Reading an RsfS interface one swap at a time

The target here is ribosomal silencing factor RsfS from Actinomycetota, a protein that slows translation by keeping the two ribosomal subunits from joining. The binder is a nanobody of 112 residues. Both chains are numbered sequentially from their first residue, so the nanobody positions do not follow an antibody numbering scheme.

Target sequence: MTSRASLDNLPQLLLAAAQGAADLQATDLLALDVGDVLGITDWFLVASSSNTRQVRRVAEEVEVAVKGAGGDGPLRIEGMEDARWILLDFGMFVVHIFHDETRSFYDIERLWSDVPKISFDADGNPIS

Starting nanobody: EVQLVESGGGLVQAGGSLRLSCVASGINISFNPMAWYRQPPGNERDWVATIFGRFTEYADSVKGRFTVSRDNAKNTLYLQMNSLEPEDTATYYCWDDPNQIWGQGTLVTVSS

Modelled complex:
């Protein structure tokens, strides 16, 4: 698949999640096309914030944005207590919201260097 | 409830092999990095291996001898340990970072 084809295949609900995260000033937004590797989900959406309170706010806004776009709530939420890494499983895509330190430690871009990636601008719009 | 349950430990002679399993419930092991750690008797926990997607990484002390893998259908993480040495004696744990959860551990004893 080409990068243009991957951009055209971004789910509407993932785009809503990205815009919700961007509205709360989340940074380093990145969509990873993981479907060929994982099979059980198609995309990861990754975002970062500088403190745990903001990580929680981003997670809450992602839920609101997905519901506002007509989606169901997440099947599972992990990591809300510590809020250094919150994972929202929406089935067809999974949202990862990191505290900046945790994002840097895992170096997510390197771990997924072999899959197509889509970045987002500050307004939450995808950049090809 | 999130649970990680390790198994497969035991007594093995130096040069032998074991395969450890970590069965997860309440999470999906494919959605975040999963790791093995080990705690030698009387010592702190040391990182052993990590897997996420196609990416794997190993501590220098186990490179070439240990292989981490997963079975998504069984929601199970594995550690294949070959060419075992007495220094590999430890309790082995799997780790899930988003939830900050360890398994109960499985003891591996390598005799000379």
């Amino acid at each position: 698949m080409t990068s243009r084809a991957s951009l055209d295949n971004l789910p509407q609900l993932l785009l809503a999640a990205a815009q919700g995260a961007a509205d709360l000033q989340a940074t380093d937004l990145l969509a990873l096309d993981v479907g060929d590797v994982l099979g059980i989900t198609d995309w990861f959406l990754v975002a970062s914030s500088s403190n745990t309170r903001q990580v929680r706010r981003v997670a809450e806004e992602v839920e609101v944005a997905v519901k506002g776009a007509g989606g169901d709530g997440p099947l599972r939420i992990e990591g809300m207590e510590d809020a250094r890494w919150i994972l929202l499983d929406f089935g067809m895509f999974v949202v990862h919201i990191f505290h900046d330190e945790t994002r840097s430690f895992y170096d997510i871009e390197r771990l997924w260097s072999d899959v197509p990636k889509i970045s987002f601008d500050a307004d939450g719009n995808p950049i090809s | 409830e999130v649970q990680l349950v390790e198994s497969g430990g035991g007594l093995v002679q130096a040069g032998g092999s074991l395969r450890l399993s970590c069965v997860a419930s309440g999470i999906n092991i494919s959605f975040n990095p999963m790791a093995w750690y080990r705690q030698p008797p009387g010592n702190e926990r040391d990182w052993v291996a990590t897997i996420f997607g196609r990416f794997t990484e190993y501590a220098d002390s186990v490179k070439g001898r240990f292989t981490v893998s997963r079975d998504n259908a069984k929601n199970t993480l594995y550690l294949q340990m070959n060419s075992l040495e007495p220094e590999d004696t430890a309790t082995y744990y799997c780790w899930d970072d988003p939830n900050q959860i360890w398994g109960q551990g499985t003891l591996v004893t390598v005799s000379s």

Everything below, structures and binding outcomes alike, was computed; nothing was measured in a laboratory.

In the starting model, the nanobody's three loops share the work. In CDR1, Phe31 sits among the target's Ile40, Thr41, Phe44, Asp89 and Val94, while Asn32 and Pro33 rest against the target's Trp85. In CDR2, Phe52 meets the target's Phe44, Leu111 and Trp112, and Arg54 pairs with the target's Asp114. In CDR3, Asp97 hydrogen-bonds to the target's Tyr106, Pro98 covers Trp85, and Asn99 hydrogen-bonds to Glu78. The site is thus a mix of greasy and aromatic surface with charged residues around it. Each mutant below is compared with the parent, meaning the best design at that point.

Trial 1. The first swap was Gly53Lys, in CDR2. Gly53 made only marginal contact with the target's Val37, Leu38 and Trp112. The mutant was predicted to bind far worse, and the parent stayed as it was. The model found no placement of Lys53 that could be trusted, so there are no new contacts to read. A likely reason is that a long, charged side chain suits this mostly greasy spot poorly.

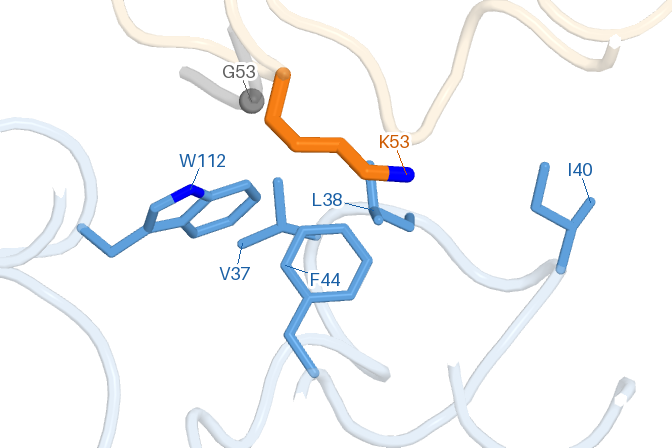
Close-up of Gly53Lys laid onto the parent's pose, with the old side chain in gray, the new one in orange and the target's Val37, Leu38, Ile40, Phe44 and Trp112 in blue. The close-ups each come from a single predicted structure, whose polar contacts are dashed; the text goes by what most predictions agree on, which may be fewer bonds.

Trial 2. Next came Asp97Leu, in CDR3. Asp97 lay against the target's Trp85 and Tyr106 and hydrogen-bonded to Tyr106. Predicted affinity was lower, so Asp97 was kept. Leu97 still touched Tyr106 but lost Trp85, and the nanobody's Pro33 lost its contact with Tyr106. Asn99 gained a hydrogen bond to the backbone of the target's Gly79, which evidently did not make up the difference. Leucine's side chain cannot hydrogen-bond, and that probably cost the mutant its link to Tyr106.

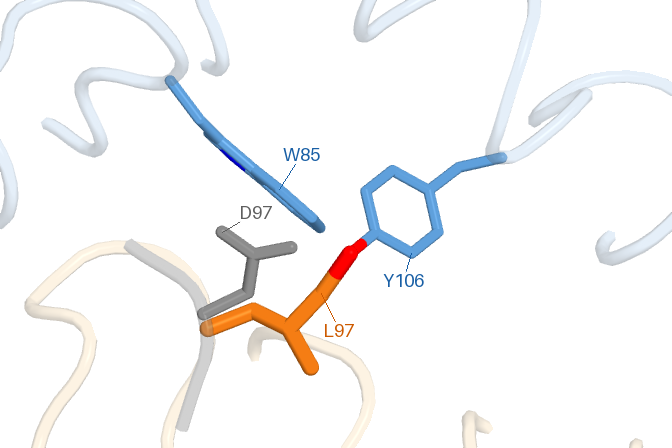
Close-up of Asp97Leu beside the target's Trp85 and Tyr106.

Trial 3. Asn32Arg changed a CDR1 residue that rested on the target's Trp85. This mutant was predicted to bind better than the parent and replaced it, so Arg32 was carried forward. The new side chain kept the contact with Trp85 and added a salt bridge to the target's Glu78. The nanobody's Asp97 also gained a salt bridge, to the target's Arg84. The likely benefit is charge: a positive residue now faces a negative one.

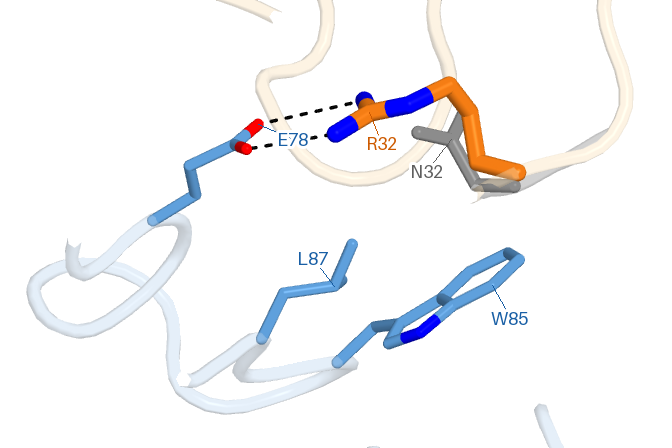
Close-up of Asn32Arg with the target's Glu78, Trp85 and Leu87.

Trial 4. Gly26His was made at the start of CDR1, where the backbone of Gly26 hydrogen-bonded to the target's Arg76. The predicted affinity was about the same, and the parent was retained with Gly26. His26 made the same backbone hydrogen bond, and its side chain added no listed contact. Since the bond belongs to the backbone, it is reasonable that the side chain mattered little.

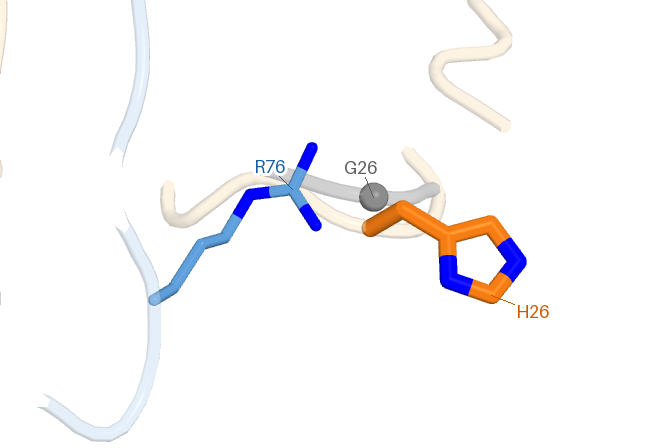
Close-up of Gly26His near the target's Arg76.

Trial 5. Gln100Asp altered a CDR3 residue that only grazed the target's Asp82 and Arg84. The swap was expected to hurt binding, and Gln100 stayed. Asp100 held no lasting contact with the target. Elsewhere, Phe31 exchanged the target's Asp89 for Leu38, Arg32 came away from Trp85, Phe55 came away from Arg110, and the nanobody's framework residue Asn72 picked up contacts with Leu38 and Ile40. With losses and gains scattered this way, the contacts do not single out a cause.

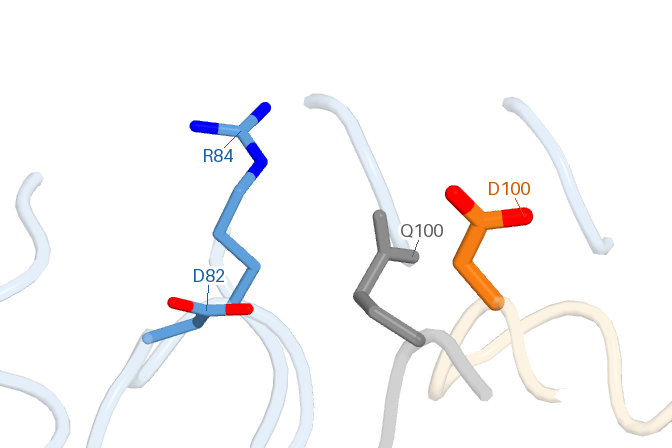
Close-up of Gln100Asp near the target's Asp82 and Arg84.

Trial 6. Two CDR1 swaps were made together, Asn28Leu/Arg32Phe. Asn28 made slight contact with the target's Ile40, while Arg32 held the salt bridge to Glu78 and lay on Trp85. The pair was predicted to impair binding severely, and neither swap was kept. Leu28 settled against the target's Arg76, and Phe32 against Glu78, Trp85 and Leu87. The salt bridges from Arg32 to Glu78 and from Asp97 to Arg84 disappeared, as did Gly26's backbone hydrogen bond. Lost charge pairing is a plausible reason, though the trial cannot divide the blame between the two swaps.

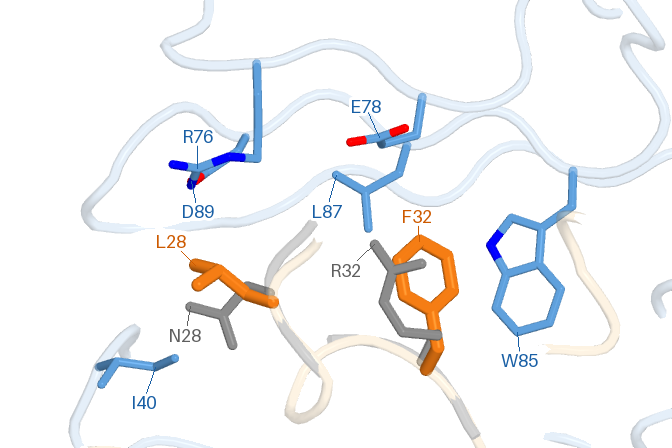
Close-up of Asn28Leu/Arg32Phe with the target's Ile40, Arg76, Glu78, Trp85, Leu87 and Asp89.

Trial 7. Phe31Tyr/Pro98Ile paired a CDR1 swap with one in CDR3. Phe31 sat among the target's Ile40, Thr41, Phe44, Asp89 and Val94; Pro98 lay on Trp85. Together they were predicted to improve binding, and both entered the parent. Tyr31 kept all of Phe31's contacts and added Leu38, while Ile98 reached Glu78 and Leu87 as well as Trp85. Asn72 gained a hydrogen bond to the backbone of Leu38, and Arg32 gave up its contact with Trp85 while keeping its salt bridge. Broader nonpolar contact may account for the gain, but how much each swap contributed is unknown.

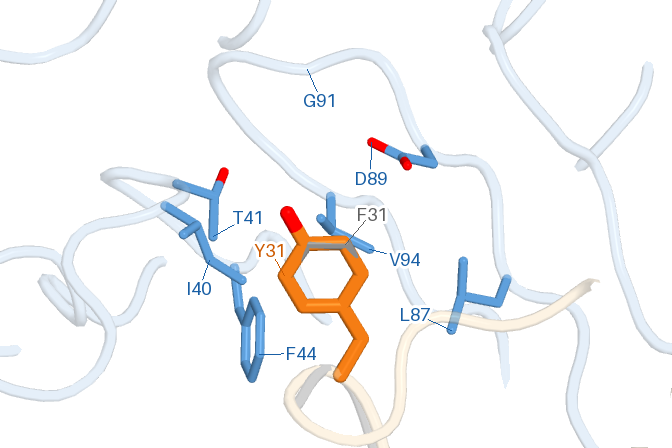
Close-up of Phe31Tyr with the target's Ile40, Thr41, Phe44, Leu87, Asp89, Gly91 and Val94.

Trial 8. Gly26Tyr returned to the residue whose backbone bonds to the target's Arg76. There was essentially no change in predicted affinity, and Gly26 remained. Tyr26 preserved the backbone hydrogen bond, and its large ring made no listed contact of its own. As with histidine, the likely explanation is that only the backbone takes part here.

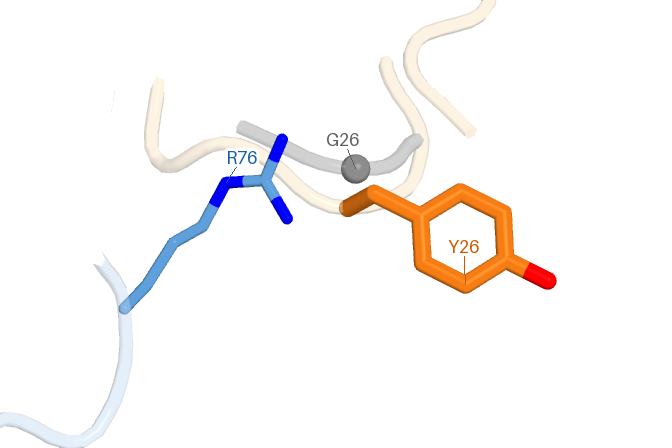
Close-up of Gly26Tyr near the target's Arg76.

Trial 9. Tyr31Arg replaced the CDR1 aromatic that touched the target's Leu38, Ile40, Thr41, Phe44, Asp89 and Val94. The mutant was predicted to bind far worse, leaving Tyr31 in place. Arg31 did find polar partners: a salt bridge with Asp89 and hydrogen bonds to Thr41 and the backbone of Gly91. It lost the contacts with Leu38, Ile40, Phe44 and Val94, however, and Asn72 lost its hydrogen bond. A charged side chain is probably a poor stand-in for an aromatic one among so many greasy neighbors.

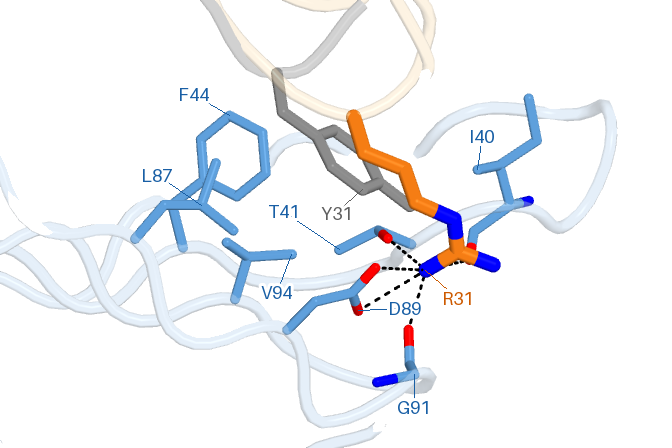
Close-up of Tyr31Arg with the target's Ile40, Thr41, Phe44, Leu87, Asp89, Gly91 and Val94.

Trial 10. Phe52Lys/Arg54Tyr changed two CDR2 residues at once. Phe52 lay against the target's Phe44 and Trp112; Arg54 touched Val37 and formed the salt bridge with Asp114. Predicted affinity was far lower, and both original residues were retained. The model gave no dependable position for either new side chain. The pair removes an aromatic residue from a greasy patch and a positive charge from beside Asp114, and either loss could be responsible.

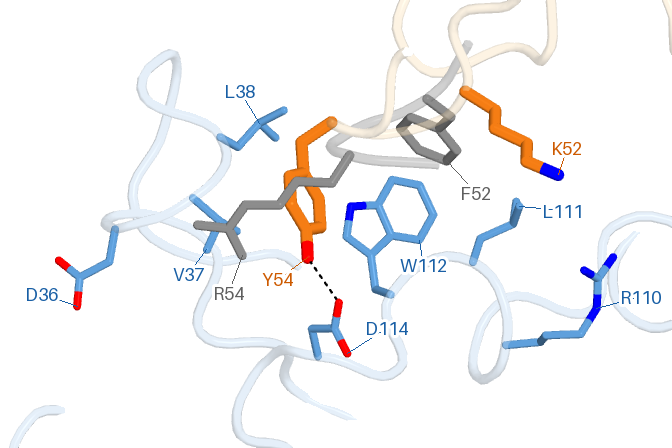
Close-up of Phe52Lys/Arg54Tyr with the target's Asp36, Val37, Leu38, Arg110, Leu111, Trp112 and Asp114.

Trial 11. Pro33Met, in CDR1, replaced a residue resting on the target's Trp85 and Tyr106. The swap was expected to hurt, and Pro33 was kept. Met33 nevertheless touched the same two residues, and Phe52 even gained contact with Trp85. The contacts therefore do not explain the drop. Methionine is more flexible than proline, which may play a part.

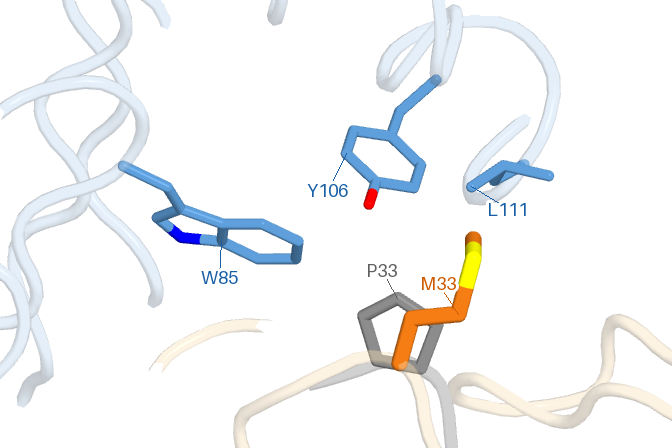
Close-up of Pro33Met with the target's Trp85, Tyr106 and Leu111.

Trial 12. Tyr31Asn/Phe52Met altered one aromatic in CDR1 and another in CDR2. Tyr31 spanned the target's residues from Leu38 to Val94, and Phe52 lay on Phe44 and Trp112. This mutant was predicted to bind much worse, so the parent stood unchanged. The nanobody shifted on the target: Asn31 had no stable contact, Met52 moved onto Trp85, and Asn72 lost its hydrogen bond to Leu38. Removing two aromatic side chains from greasy surroundings likely weakened the hold, but the separate effects cannot be told apart.

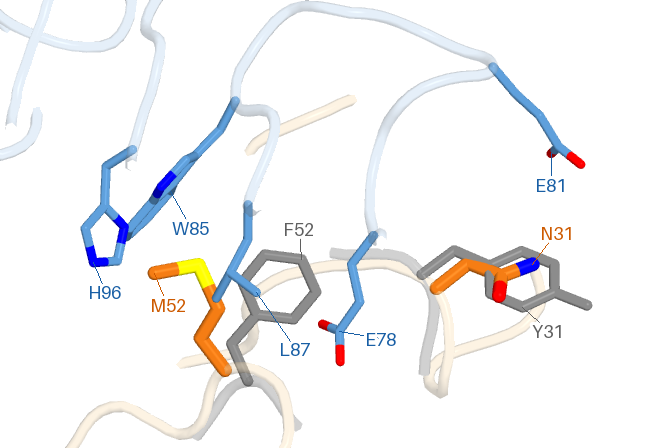
Close-up of Tyr31Asn/Phe52Met, with the old binder laid onto the new pose and the target's Glu78, Glu81, Trp85, Leu87 and His96 shown.

Trial 13. Tyr31Arg/Arg32Asn combined neighboring CDR1 swaps. Tyr31 had its broad set of mostly greasy contacts, and Arg32 its salt bridge to the target's Glu78. The double mutant was predicted to bind far worse, and neither swap was adopted. No reliable placement emerged for either residue. The result agrees with Trial 9, where Tyr31Arg alone was already very damaging, but it does not show what Arg32Asn added.

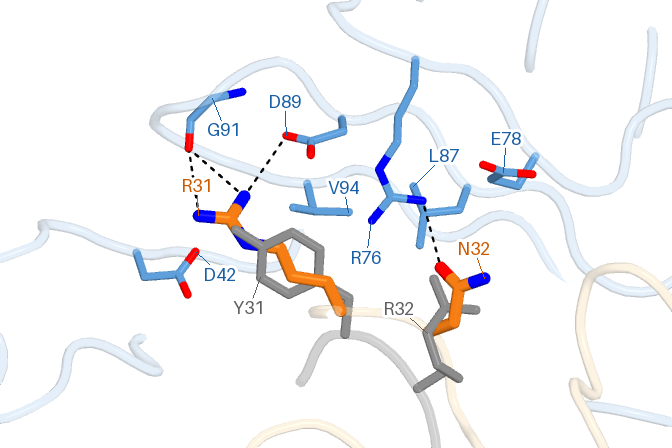
Close-up of Tyr31Arg/Arg32Asn with the target's Asp42, Arg76, Glu78, Leu87, Asp89, Gly91 and Val94.

Trial 14. Arg32Asn was then made alone, replacing the residue that formed the salt bridge with the target's Glu78. It was predicted to impair binding heavily, and Arg32 stayed. Asn32 kept a hydrogen bond to Glu78, but the surroundings rearranged: Tyr31 traded Asp89 for Leu87, and Phe52 left Phe44 and Trp112 for Trp85 and Tyr106. Asparagine carries no charge, so a hydrogen bond probably could not replace the salt bridge.

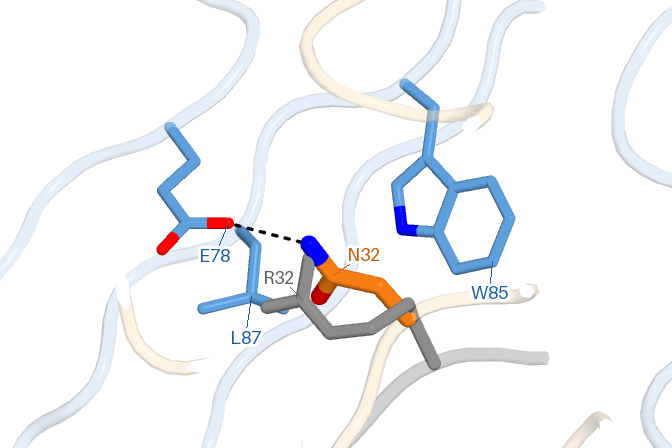
Close-up of Arg32Asn with the target's Glu78, Trp85 and Leu87.

Trial 15. Ile27Phe, in CDR1, changed a residue in only slight contact with the target's Glu78. Predicted binding was about the same, and Ile27 was kept. Phe27 made similarly faint contact with Glu78 and Arg76, while Arg32 regained its contact with Trp85. A residue this lightly engaged would be expected to have little influence.

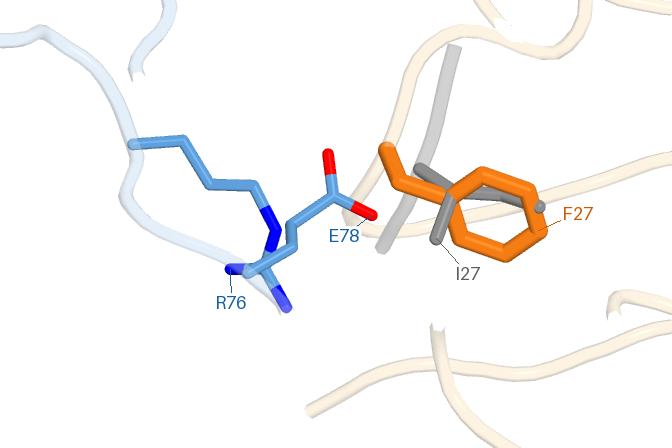
Close-up of Ile27Phe near the target's Arg76 and Glu78.

Trial 16. Asn28Asp/Pro33Gly joined two more CDR1 swaps. Asn28 grazed the target's Ile40; Pro33 rested on Trp85 and Tyr106. The pair was predicted to bind far worse, and both original residues remained. Asp28 had no steady contact, and Gly33 only skimmed Trp85 and Tyr106. Phe52 gained Trp85 and Ile108, the nanobody's Thr50 gained Tyr106, and Tyr31 and Asn72 both lost Leu38. Glycine has no side chain to cover the aromatic surface, a likely contributor, though Asn28Asp may also have mattered.

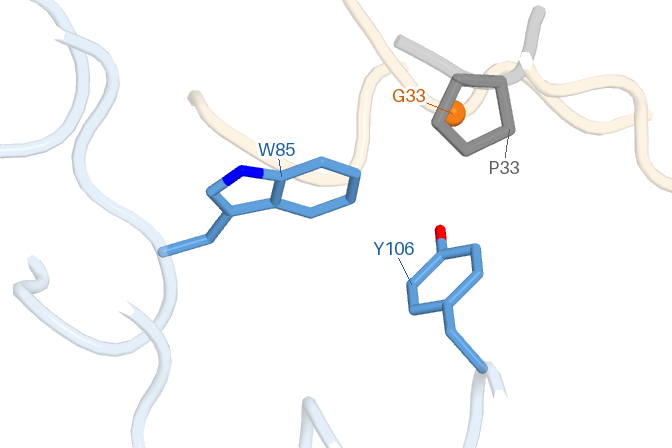
Close-up of Pro33Gly with the target's Trp85 and Tyr106.

Trial 17. Ile98Tyr, in CDR3, replaced a residue lying on the target's Glu78, Trp85 and Leu87. Predicted affinity was lower, and Ile98 was retained. Tyr98 formed side-chain hydrogen bonds to the backbone of Glu78, Gly79 and Trp85, yet lost Leu87, and Tyr31 lost Asp89. The new polar contacts apparently did not repay the lost nonpolar one.

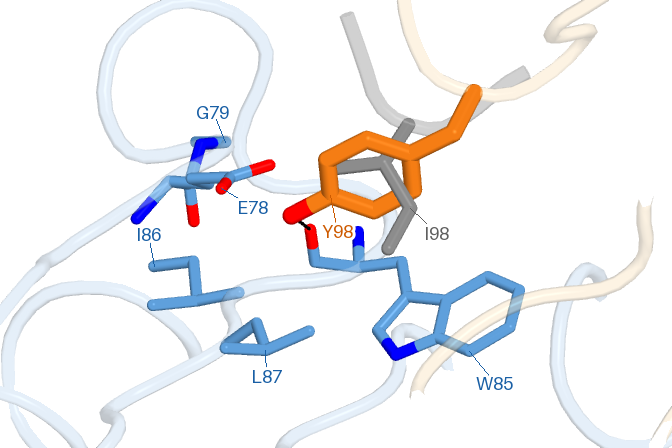
Close-up of Ile98Tyr with the target's Glu78, Gly79, Trp85, Ile86 and Leu87.

The overall best was the mutant from Trial 7, which carries Asn32Arg, Phe31Tyr and Pro98Ile. Its predicted affinity is far higher than that of the starting nanobody, and its modelled interface is confident.

Final nanobody: EVQLVESGGGLVQAGGSLRLSCVASGINISYRPMAWYRQPPGNERDWVATIFGRFTEYADSVKGRFTVSRDNAKNTLYLQMNSLEPEDTATYYCWDDINQIWGQGTLVTVSS

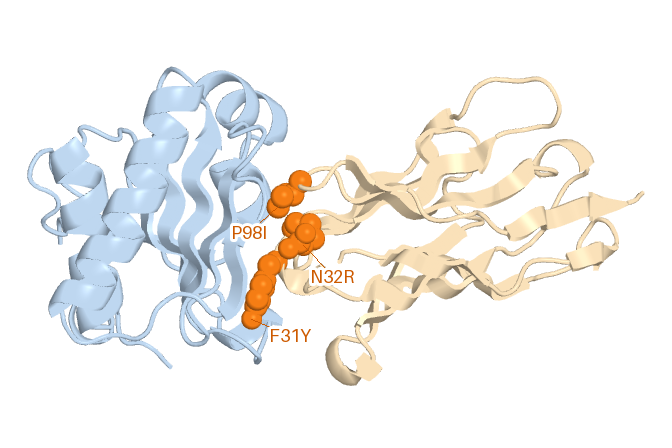
The whole final complex, with the target in pale blue, the nanobody in pale orange and the side chains that differ from the start as orange spheres.

What this target wants from a binder, as far as the predictions go, is greasy and aromatic contact held in place by well-matched charges. Position 31 favors an aromatic side chain among the target's Leu38, Ile40, Phe44 and Val94; arginine there was very costly even with new polar partners. Position 32 favors arginine facing Glu78, and asparagine ranked lower both before and after the other changes. Position 98 seems to suit a compact, nonpolar residue. Isoleucine was predicted to beat tyrosine there, but its advantage over proline was only seen alongside Phe31Tyr.

At position 97, aspartate, with its hydrogen bond to Tyr106, is favored over leucine. Proline is the safest choice at 33: methionine was predicted to be worse, and glycine did badly in a pair. Phe52 and Arg54 look worth keeping, the first for its aromatic contacts and the second for its salt bridge with Asp114, although neither was tested alone. Positions 26 and 27 tolerated larger side chains without predicted gain.

The predictions also advise against lysine at position 53 and aspartate at position 100. More broadly, they caution against giving up greasy contact for new polar bonds, as the arginine at 31 and the tyrosine at 98 both did.